# Side-chain swaps in a minibinder for HPr

Our target was the bacterial phosphocarrier protein HPr.

Target sequence: MVSKELVLTNAQGFHMRPASVFATAMGKYSCDVTIKFNGNQYNAKSLLNIIAACIKCGSDIEIVCDGADENEALAEATQLIESGLGE

Starting minibinder: SDFPPDVSEAELRRFLRFLIRRVQPEVDRVFLAYLRENADGPYAESLRRDPAFRRLVARVQRDMAGVFSPAKVRALFDAHLRRTLPPAPQ

The predicted pose of the binder on its target:
Amino acid sequence: MVSKELVLTNAQGFHMRPASVFATAMGKYSCDVTIKFNGNQYNAKSLLNIIAACIKCGSDIEIVCDGADENEALAEATQLIESGLGE
Amino acid sequence: SDFPPDVSEAELRRFLRFLIRRVQPEVDRVFLAYLRENADGPYAESLRRDPAFRRLVARVQRDMAGVFSPAKVRALFDAHLRRTLPPAPQ
């Protein structure tokens, strides 16, 4: 299990378009990918889960990956969030 | 025409929990397919007209009968979309 704390910088938060980019990218990994935010946990492979979290611009989140390809998943998750998820 | 019902945070949370528990794969499929086909979107008005989305709303209205009225379910979807989609471009 590996994890990293990141800051979401998207001006409109983790809304439907960046959430779709993230969920689609994480869906190719076999490991569990979880977003921790405000004491709650959200399945990062599900668009509905991510947008239900209502993560706003500037929020601190934790990405947790647990499984065989956890290092690869965390590396891509980090790159996607730090690059602005296509925005 | 009728005013949409008021939506509270508690009602929206209950609604989203239902979506996650009962219809998450269908919701994800409908929204992801819409986003793939609408590169400049998503937009609440155009998603609302999407046939697959309208079928999803109708299914949820039926499955939540006795919990929320059909109008309330539409208002809850609208509240969720307003929170998660940018407005349409000019």
């Amino acid at each position: 299990m590996v994890s990293k704390e990141l800051v979401l910088t998207n001006a409109q938060g983790f809304h439907m378009r960046p959430a779709s980019v993230f969920a689609t990218a994480m869906g190719k990994y076999s490991c569990d990918v979880t977003i921790k935010f405000n004491g709650n946990q959200y399945n990062a492979k599900s668009l509905l889960n991510i947008i239900a979290a209502c993560i706003k611009c500037g929020s601190d989140i934790e990405i947790v990956c647990d499984g065989a390809d956890e290092n690869e998943a965390l590396a891509e998750a980090t790159q996607l969030i730090e690059s602005g998820l296509g925005e | 025409s009728d005013f949409p019902p008021d939506v509270s945070e508690a009602e929206l949370r209950r609604f989203l929990r239902f979506l996650i528990r009962r219809v998450q794969p269908e919701v994800d499929r409908v929204f992801l397919a819409y986003l793939r086909e609408n590169a400049d979107g998503p937009y609440a008005e155009s998603l609302r007209r999407d046939p697959a989305f309208r079928r999803l709303v109708a299914r949820v209205q039926r499955d939540m009968a006795g919990v929320f009225s059909p109008a309330k379910v539409r208002a809850l979807f609208d509240a969720h979309l307003r929170r998660t989609l940018p407005p349409a471009p000019q």

Every structure here was computed, and every effect came from comparing predicted interfaces, so nothing was measured.

## Round 1: L35F

We began in the binder's first helix, where Leu35 rested against the target's Met16. With L35F, predicted affinity fell. The variant found no reliable binding position, perhaps because a rigid ring fitted poorly where leucine had been. We kept the starting design as the parent, the design on which the next swap was made.

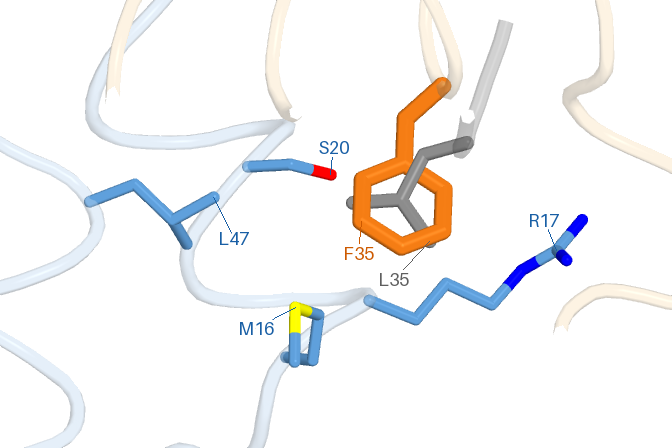
L35F beside target Met16, Arg17, Ser20 and Leu47, with the old side chain gray, the new one orange and target residues blue. Each close-up shows one of several predicted models, with close polar atoms joined by dashes; a bond that most other predictions lack is treated as absent in the text.

## Round 2: A39S

Ala39, in a binder loop, hydrogen-bonded through its backbone to target Arg17. Against the parent, A39S roughly tied on predicted affinity. Serine only grazed Arg17, while binder Pro86 picked up target His15. The added hydroxyl apparently offered no net benefit, and alanine stayed.

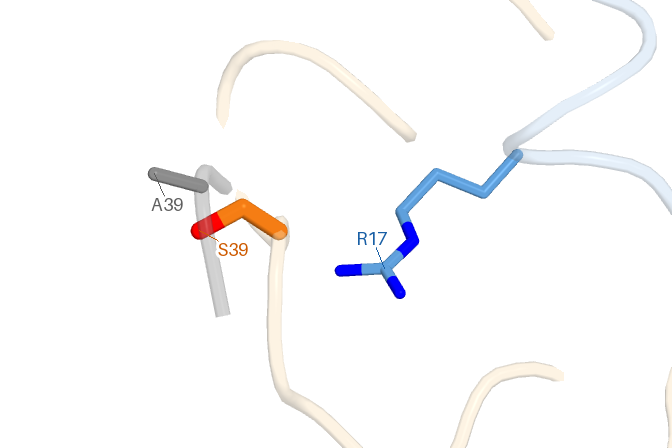
A39S beside target Arg17.

## Round 3: L19V

Back in the first helix, Leu19 leaned on target Leu48. Grafting L19V onto the parent greatly loosened its predicted grip, leaving no trustworthy complex. Valine is shorter and less comfortable in helices, so it may have cost both reach and stability.

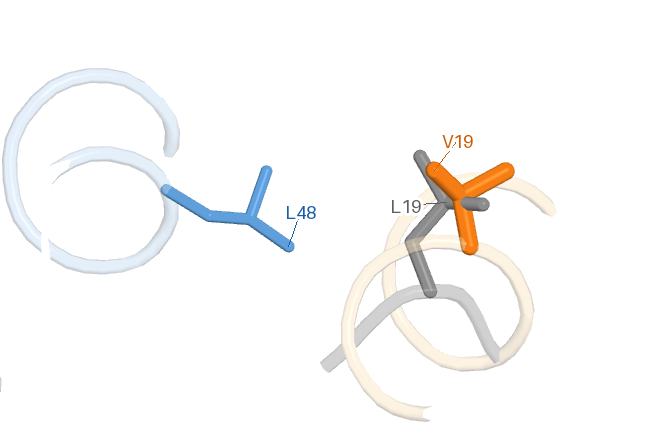
L19V laid onto the parent's pose, near target Leu48.

## Round 4: F31Y

Phe31, on the same helix, sat against the target's Met16, Leu47 and Ile51. Here's what F31Y did: it sharply lowered predicted affinity. The binder could no longer be placed with confidence. Tyrosine adds only a hydroxyl, but that group probably lacked room or a hydrogen-bond partner among these greasy side chains.

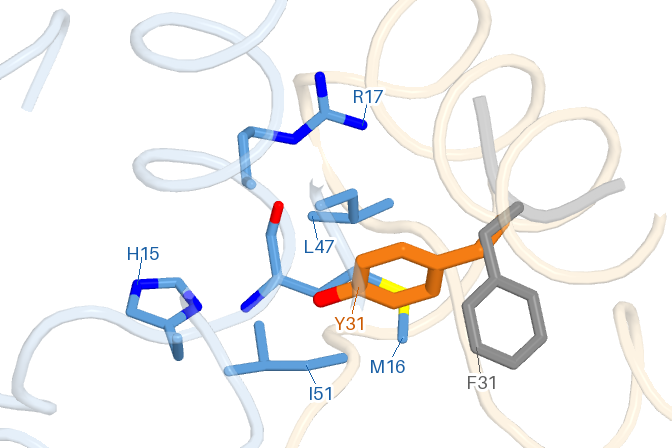
F31Y laid onto the parent's pose, near target Met16, Leu47 and Ile51.

## Round 5: T84G

In the binder's fourth helix, Thr84 touched target Ile51 and shared a backbone-to-backbone hydrogen bond with target Met16. Our model estimated that T84G greatly diminished binding, and no dependable arrangement emerged. Glycine removes the side chain and frees the backbone, which plausibly undermined both interactions.

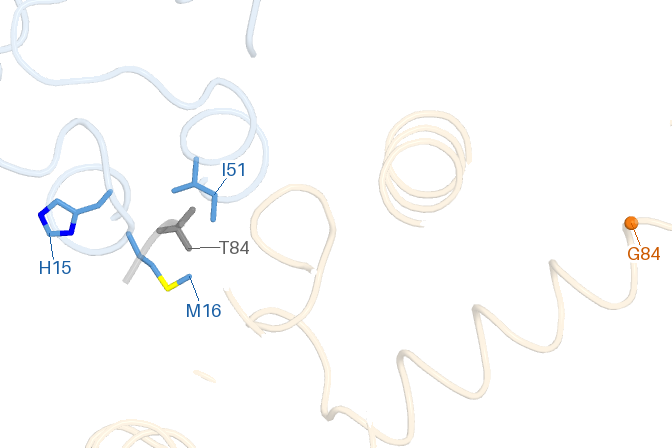
T84G laid onto the parent's pose, near target His15, Met16 and Ile51.

## Round 6: D28L

Let's talk about D28L. Asp28, in the first helix, lay against target Ser46 and Leu47, hydrogen-bonding to Ser46 and to the backbone of Leu47 and Leu48. The swap badly hurt predicted binding, and the docking became uncertain. A carboxylate suits the exposed backbone amides at the start of a target helix, and leucine presumably left them unsatisfied.

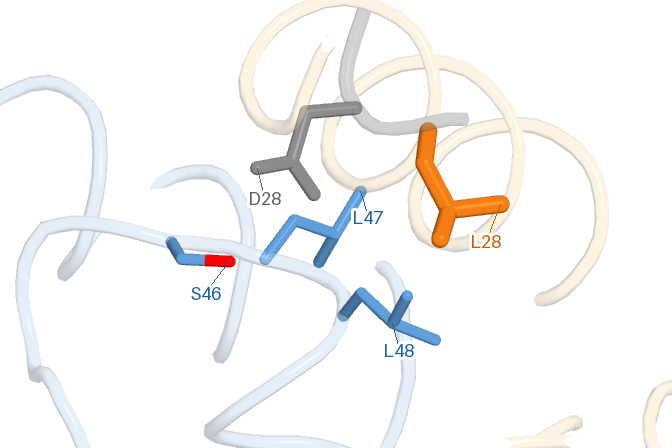
D28L laid onto the parent's pose, near target Ser46, Leu47 and Leu48.

## Round 7: R54Q

Arg54, in the binder's third helix, had no consistent contact with HPr. Once the binder carried R54Q, its predicted affinity rose. Glutamine made no steady contact either. Binder Pro86 gained target His15, but that had also happened in round 2 without benefit, so the contacts did not explain the gain. R54Q became the parent.

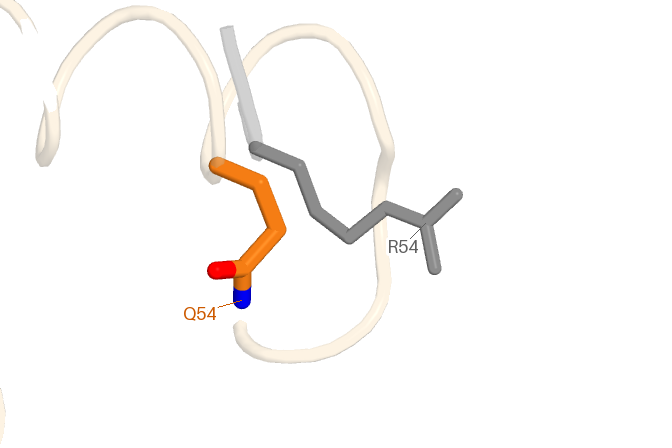
R54Q, with no target residue close enough to draw.

## Round 8: Q24R

Gln24, in the first helix, touched target Ser46 and Leu48 and hydrogen-bonded to the target around Asn49. Against the parent, Q24R lost heavily on predicted affinity, yielding no convincing complex. Arginine is longer and charged, and probably could not reproduce the amide's polar fit.

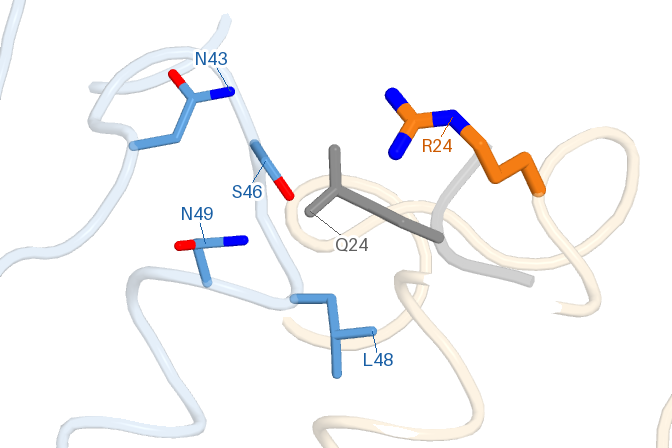
Q24R laid onto the parent's pose, near target Ser46, Leu48 and Asn49.

## Round 9: H80Y

His80, in the fourth helix, rested on target Ile51. Putting H80Y into the parent loosened its modelled grip. Tyrosine reached both Leu48 and Ile51, but binder Leu16, Ile20 and Phe31 lost touch with target Ala52, Asn49 and Ile51, respectively. The larger ring seemed to make its contact at the first helix's expense, so histidine stayed.

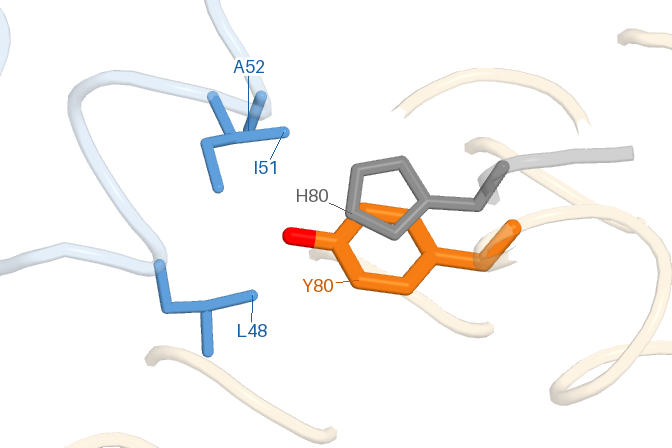
H80Y beside target Leu48, Ile51 and Ala52.

## Round 10: Y43N

Tyr43 sat in a binder loop without a lasting target contact. And here's what Y43N did: it raised predicted affinity greatly. Asparagine had no steady partner on HPr either, and the binder even lost Asn38's backbone bond to target Arg17 and Pro86's contact with target His15. The contacts could not account for this, though a more favorable loop shape was one possibility. Y43N joined the parent.

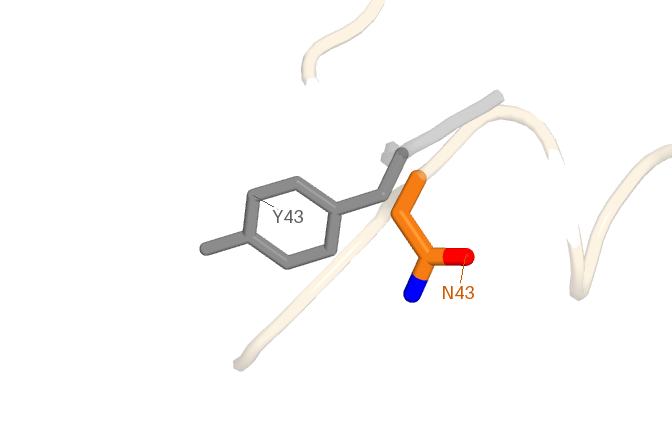
Y43N, with no target residue close enough to draw.

## Round 11: Q24L

In this parent, Gln24 lay against target Ser46 and Leu48 and hydrogen-bonded to Asn49. Our model estimated that Q24L cut binding sharply. Leucine kept both packing contacts but lost the hydrogen bond, suggesting that filling the space was not enough.

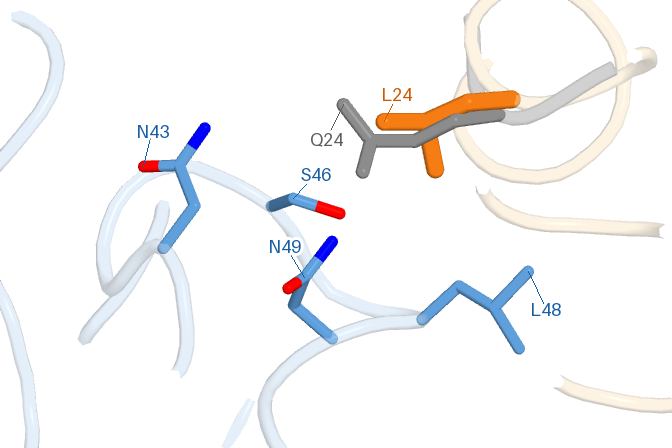
Q24L beside target Ser46, Leu48 and Asn49.

## Round 12: Q24R

Let's return to Q24R, now on the parent carrying Y43N, where Gln24 bonded to target Asn49. It hurt predicted binding severely, again with no reliable placement. Arginine can donate hydrogen bonds, so the site seemed to need glutamine's size and neutral amide, beyond polarity alone.

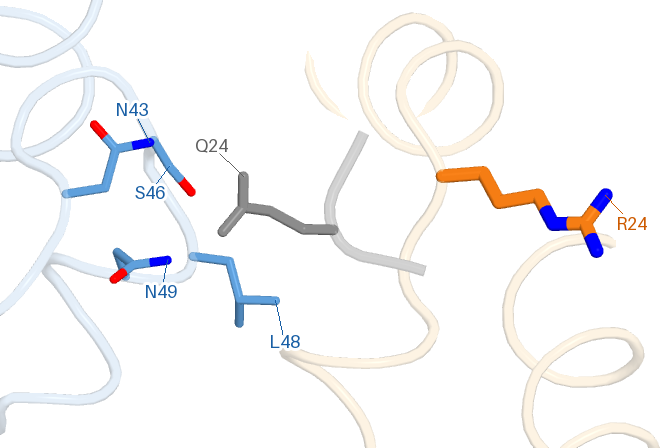
Q24R laid onto the parent's pose, near target Asn43, Ser46, Leu48 and Asn49.

## Round 13: L35F

Binder Leu35 still touched target Met16. When the newer parent carried L35F, predicted affinity fell steeply, and the complex was once more uncertain. The changes made elsewhere had apparently created no room for a ring.

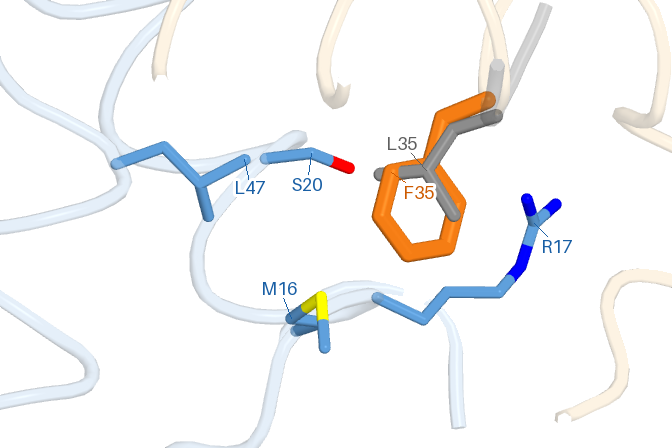
L35F beside target Met16, Arg17, Ser20 and Leu47.

## Round 14: A79F and T84N

Two swaps came together in the fourth helix. Ala79 had no steady target contact, while Thr84 touched target Met16 and Ile51 and held the backbone bond to Met16. Against the parent, the double variant won on predicted affinity.

Phe79 made no regular contact with HPr, and Asn84 kept threonine's interactions. The contacts therefore offered no explanation, and neither swap could be credited alone. Both were carried forward.

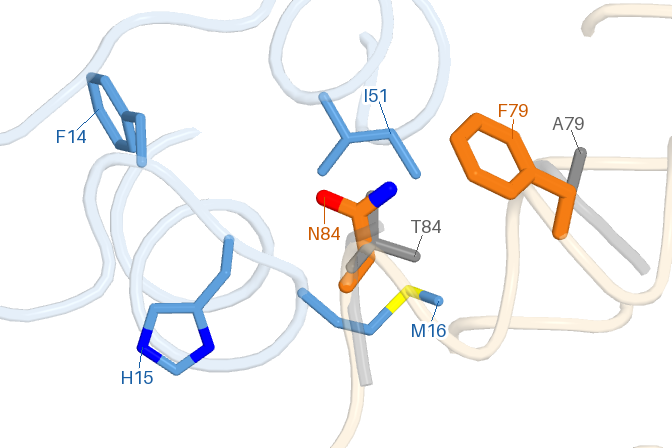
A79F and T84N, with target Phe14, His15, Met16 and Ile51.

## Round 15: L85F

Leu85, in the loop after the fourth helix, leaned on target Met16. Grafting on L85F greatly weakened the predicted grip. Phenylalanine still touched Met16, so no lost contact explained the drop. Its flat ring may simply have fitted less well, and leucine stayed.

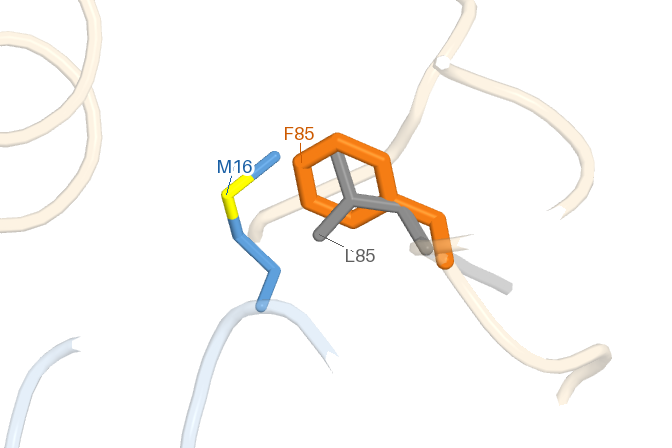
L85F beside target Met16.

## Round 16: H80L

Binder His80 still rested on target Ile51. Here's what H80L did: it raised predicted affinity. Leucine touched the same residue, probably giving that hydrocarbon side chain a better partner than polar histidine, without tyrosine's bulk. This variant became the parent.

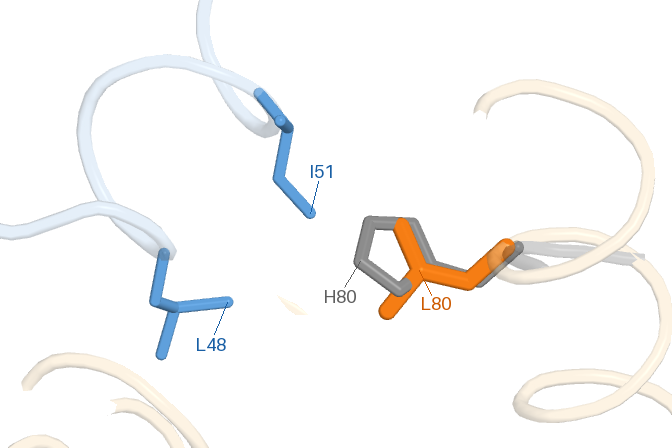
H80L beside target Leu48 and Ile51.

## Round 17: L35W

The next swap put tryptophan in place of Leu35, the first helix's neighbor of target Met16. Our model estimated that L35W greatly diminished binding. Tryptophan reached target Met16, Arg17 and Ser20, while binder Arg83 lost target Cys54. As with phenylalanine, bulk probably disturbed the fit, despite the wider reach.

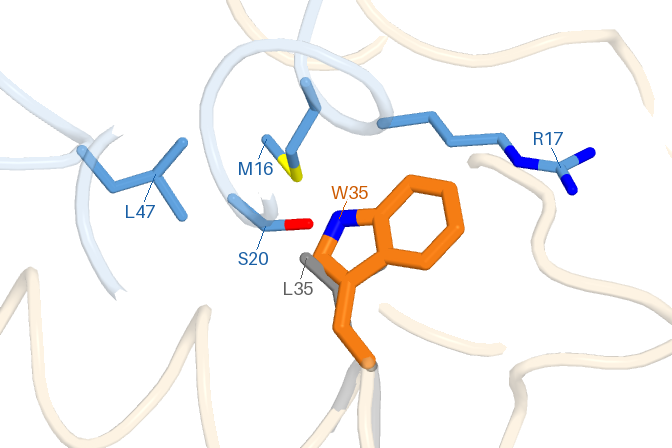
L35W beside target Met16, Arg17, Ser20 and Leu47.

## Round 18: R36K

Let's talk about R36K, at a first-helix position with no consistent target contact. It left predicted binding about the same. Lysine kept the positive charge and likewise found no steady partner, which probably explained the tie. Arginine stayed.

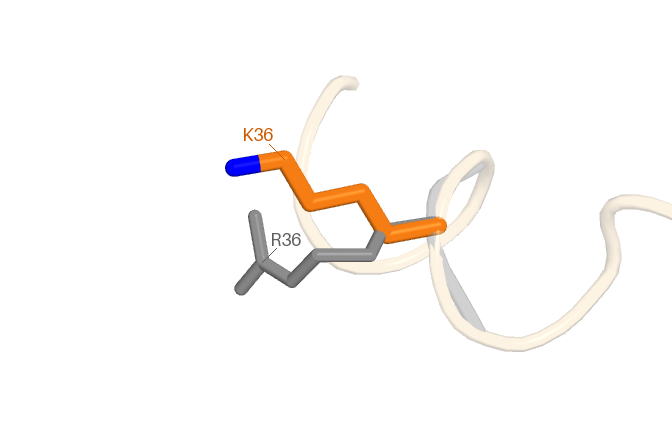
R36K, with no target residue close enough to draw.

## Round 19: N84L

Binder Asn84 touched target Met16 and Ile51 and made the backbone bond to Met16. With N84L, predicted affinity fell sharply. Leucine kept those interactions, and binder Asp28 gained packing against target Leu47, but binder Leu80 lost target Ile51. Taken with the glycine result, this suggested that the position suited a modest polar side chain, with leucine perhaps displacing its neighbor. Asparagine stayed.

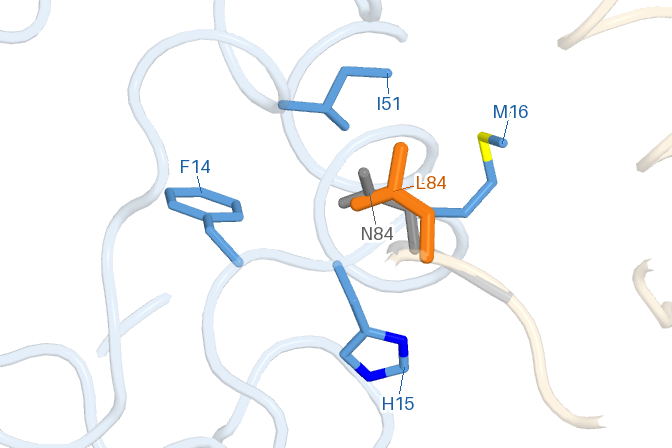
N84L beside target Phe14, His15, Met16 and Ile51.

## The resulting design

The best design came from round 16 and carried Y43N, R54Q, A79F, H80L and T84N. It was predicted to bind far better than the start, with a confidently modelled interface.

Final sequence: SDFPPDVSEAELRRFLRFLIRRVQPEVDRVFLAYLRENADGPNAESLRRDPAFQRLVARVQRDMAGVFSPAKVRALFDFLLRRNLPPAPQ

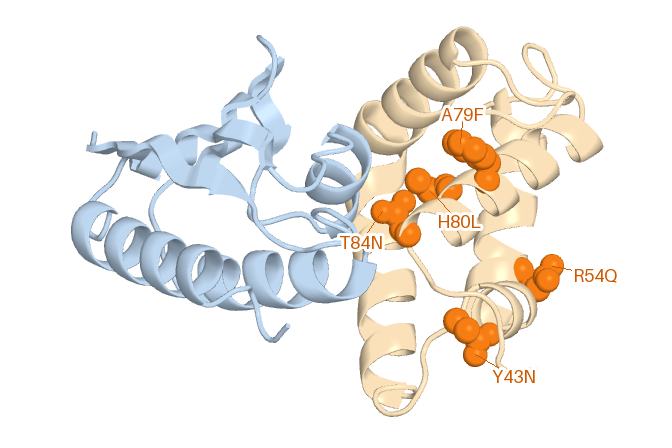
The whole final complex, with the target pale blue, the binder pale orange and the changed side chains as orange spheres.

## What HPr wants from a binder

The predictions favored a close nonpolar fit over the target's Met16, Leu47, Leu48 and Ile51. On the binder, that meant leucine at 19 against Leu48, phenylalanine at 31 against Met16, Leu47 and Ile51, leucines at 35 and 85 against Met16, and leucine at 80 against Ile51.

They also favored specific polar partners: binder Asp28 for target Ser46 and the adjoining backbone, and binder Gln24 for target Asn49. Binder position 84, whose backbone bonded to target Met16, did well with threonine or asparagine. Away from the contact surface, Asn43 and Gln54 were favored in the binder for unclear reasons, and Phe79 was tested only alongside Asn84.

The predictions argued against aromatic rings at binder positions 35 and 85, tyrosine at 31 or 80, valine at 19, leucine at 24, 28 or 84, arginine at 24 and glycine at 84. Above all, they favored side chains that matched each site in size and polarity, even when a larger one touched more of HPr.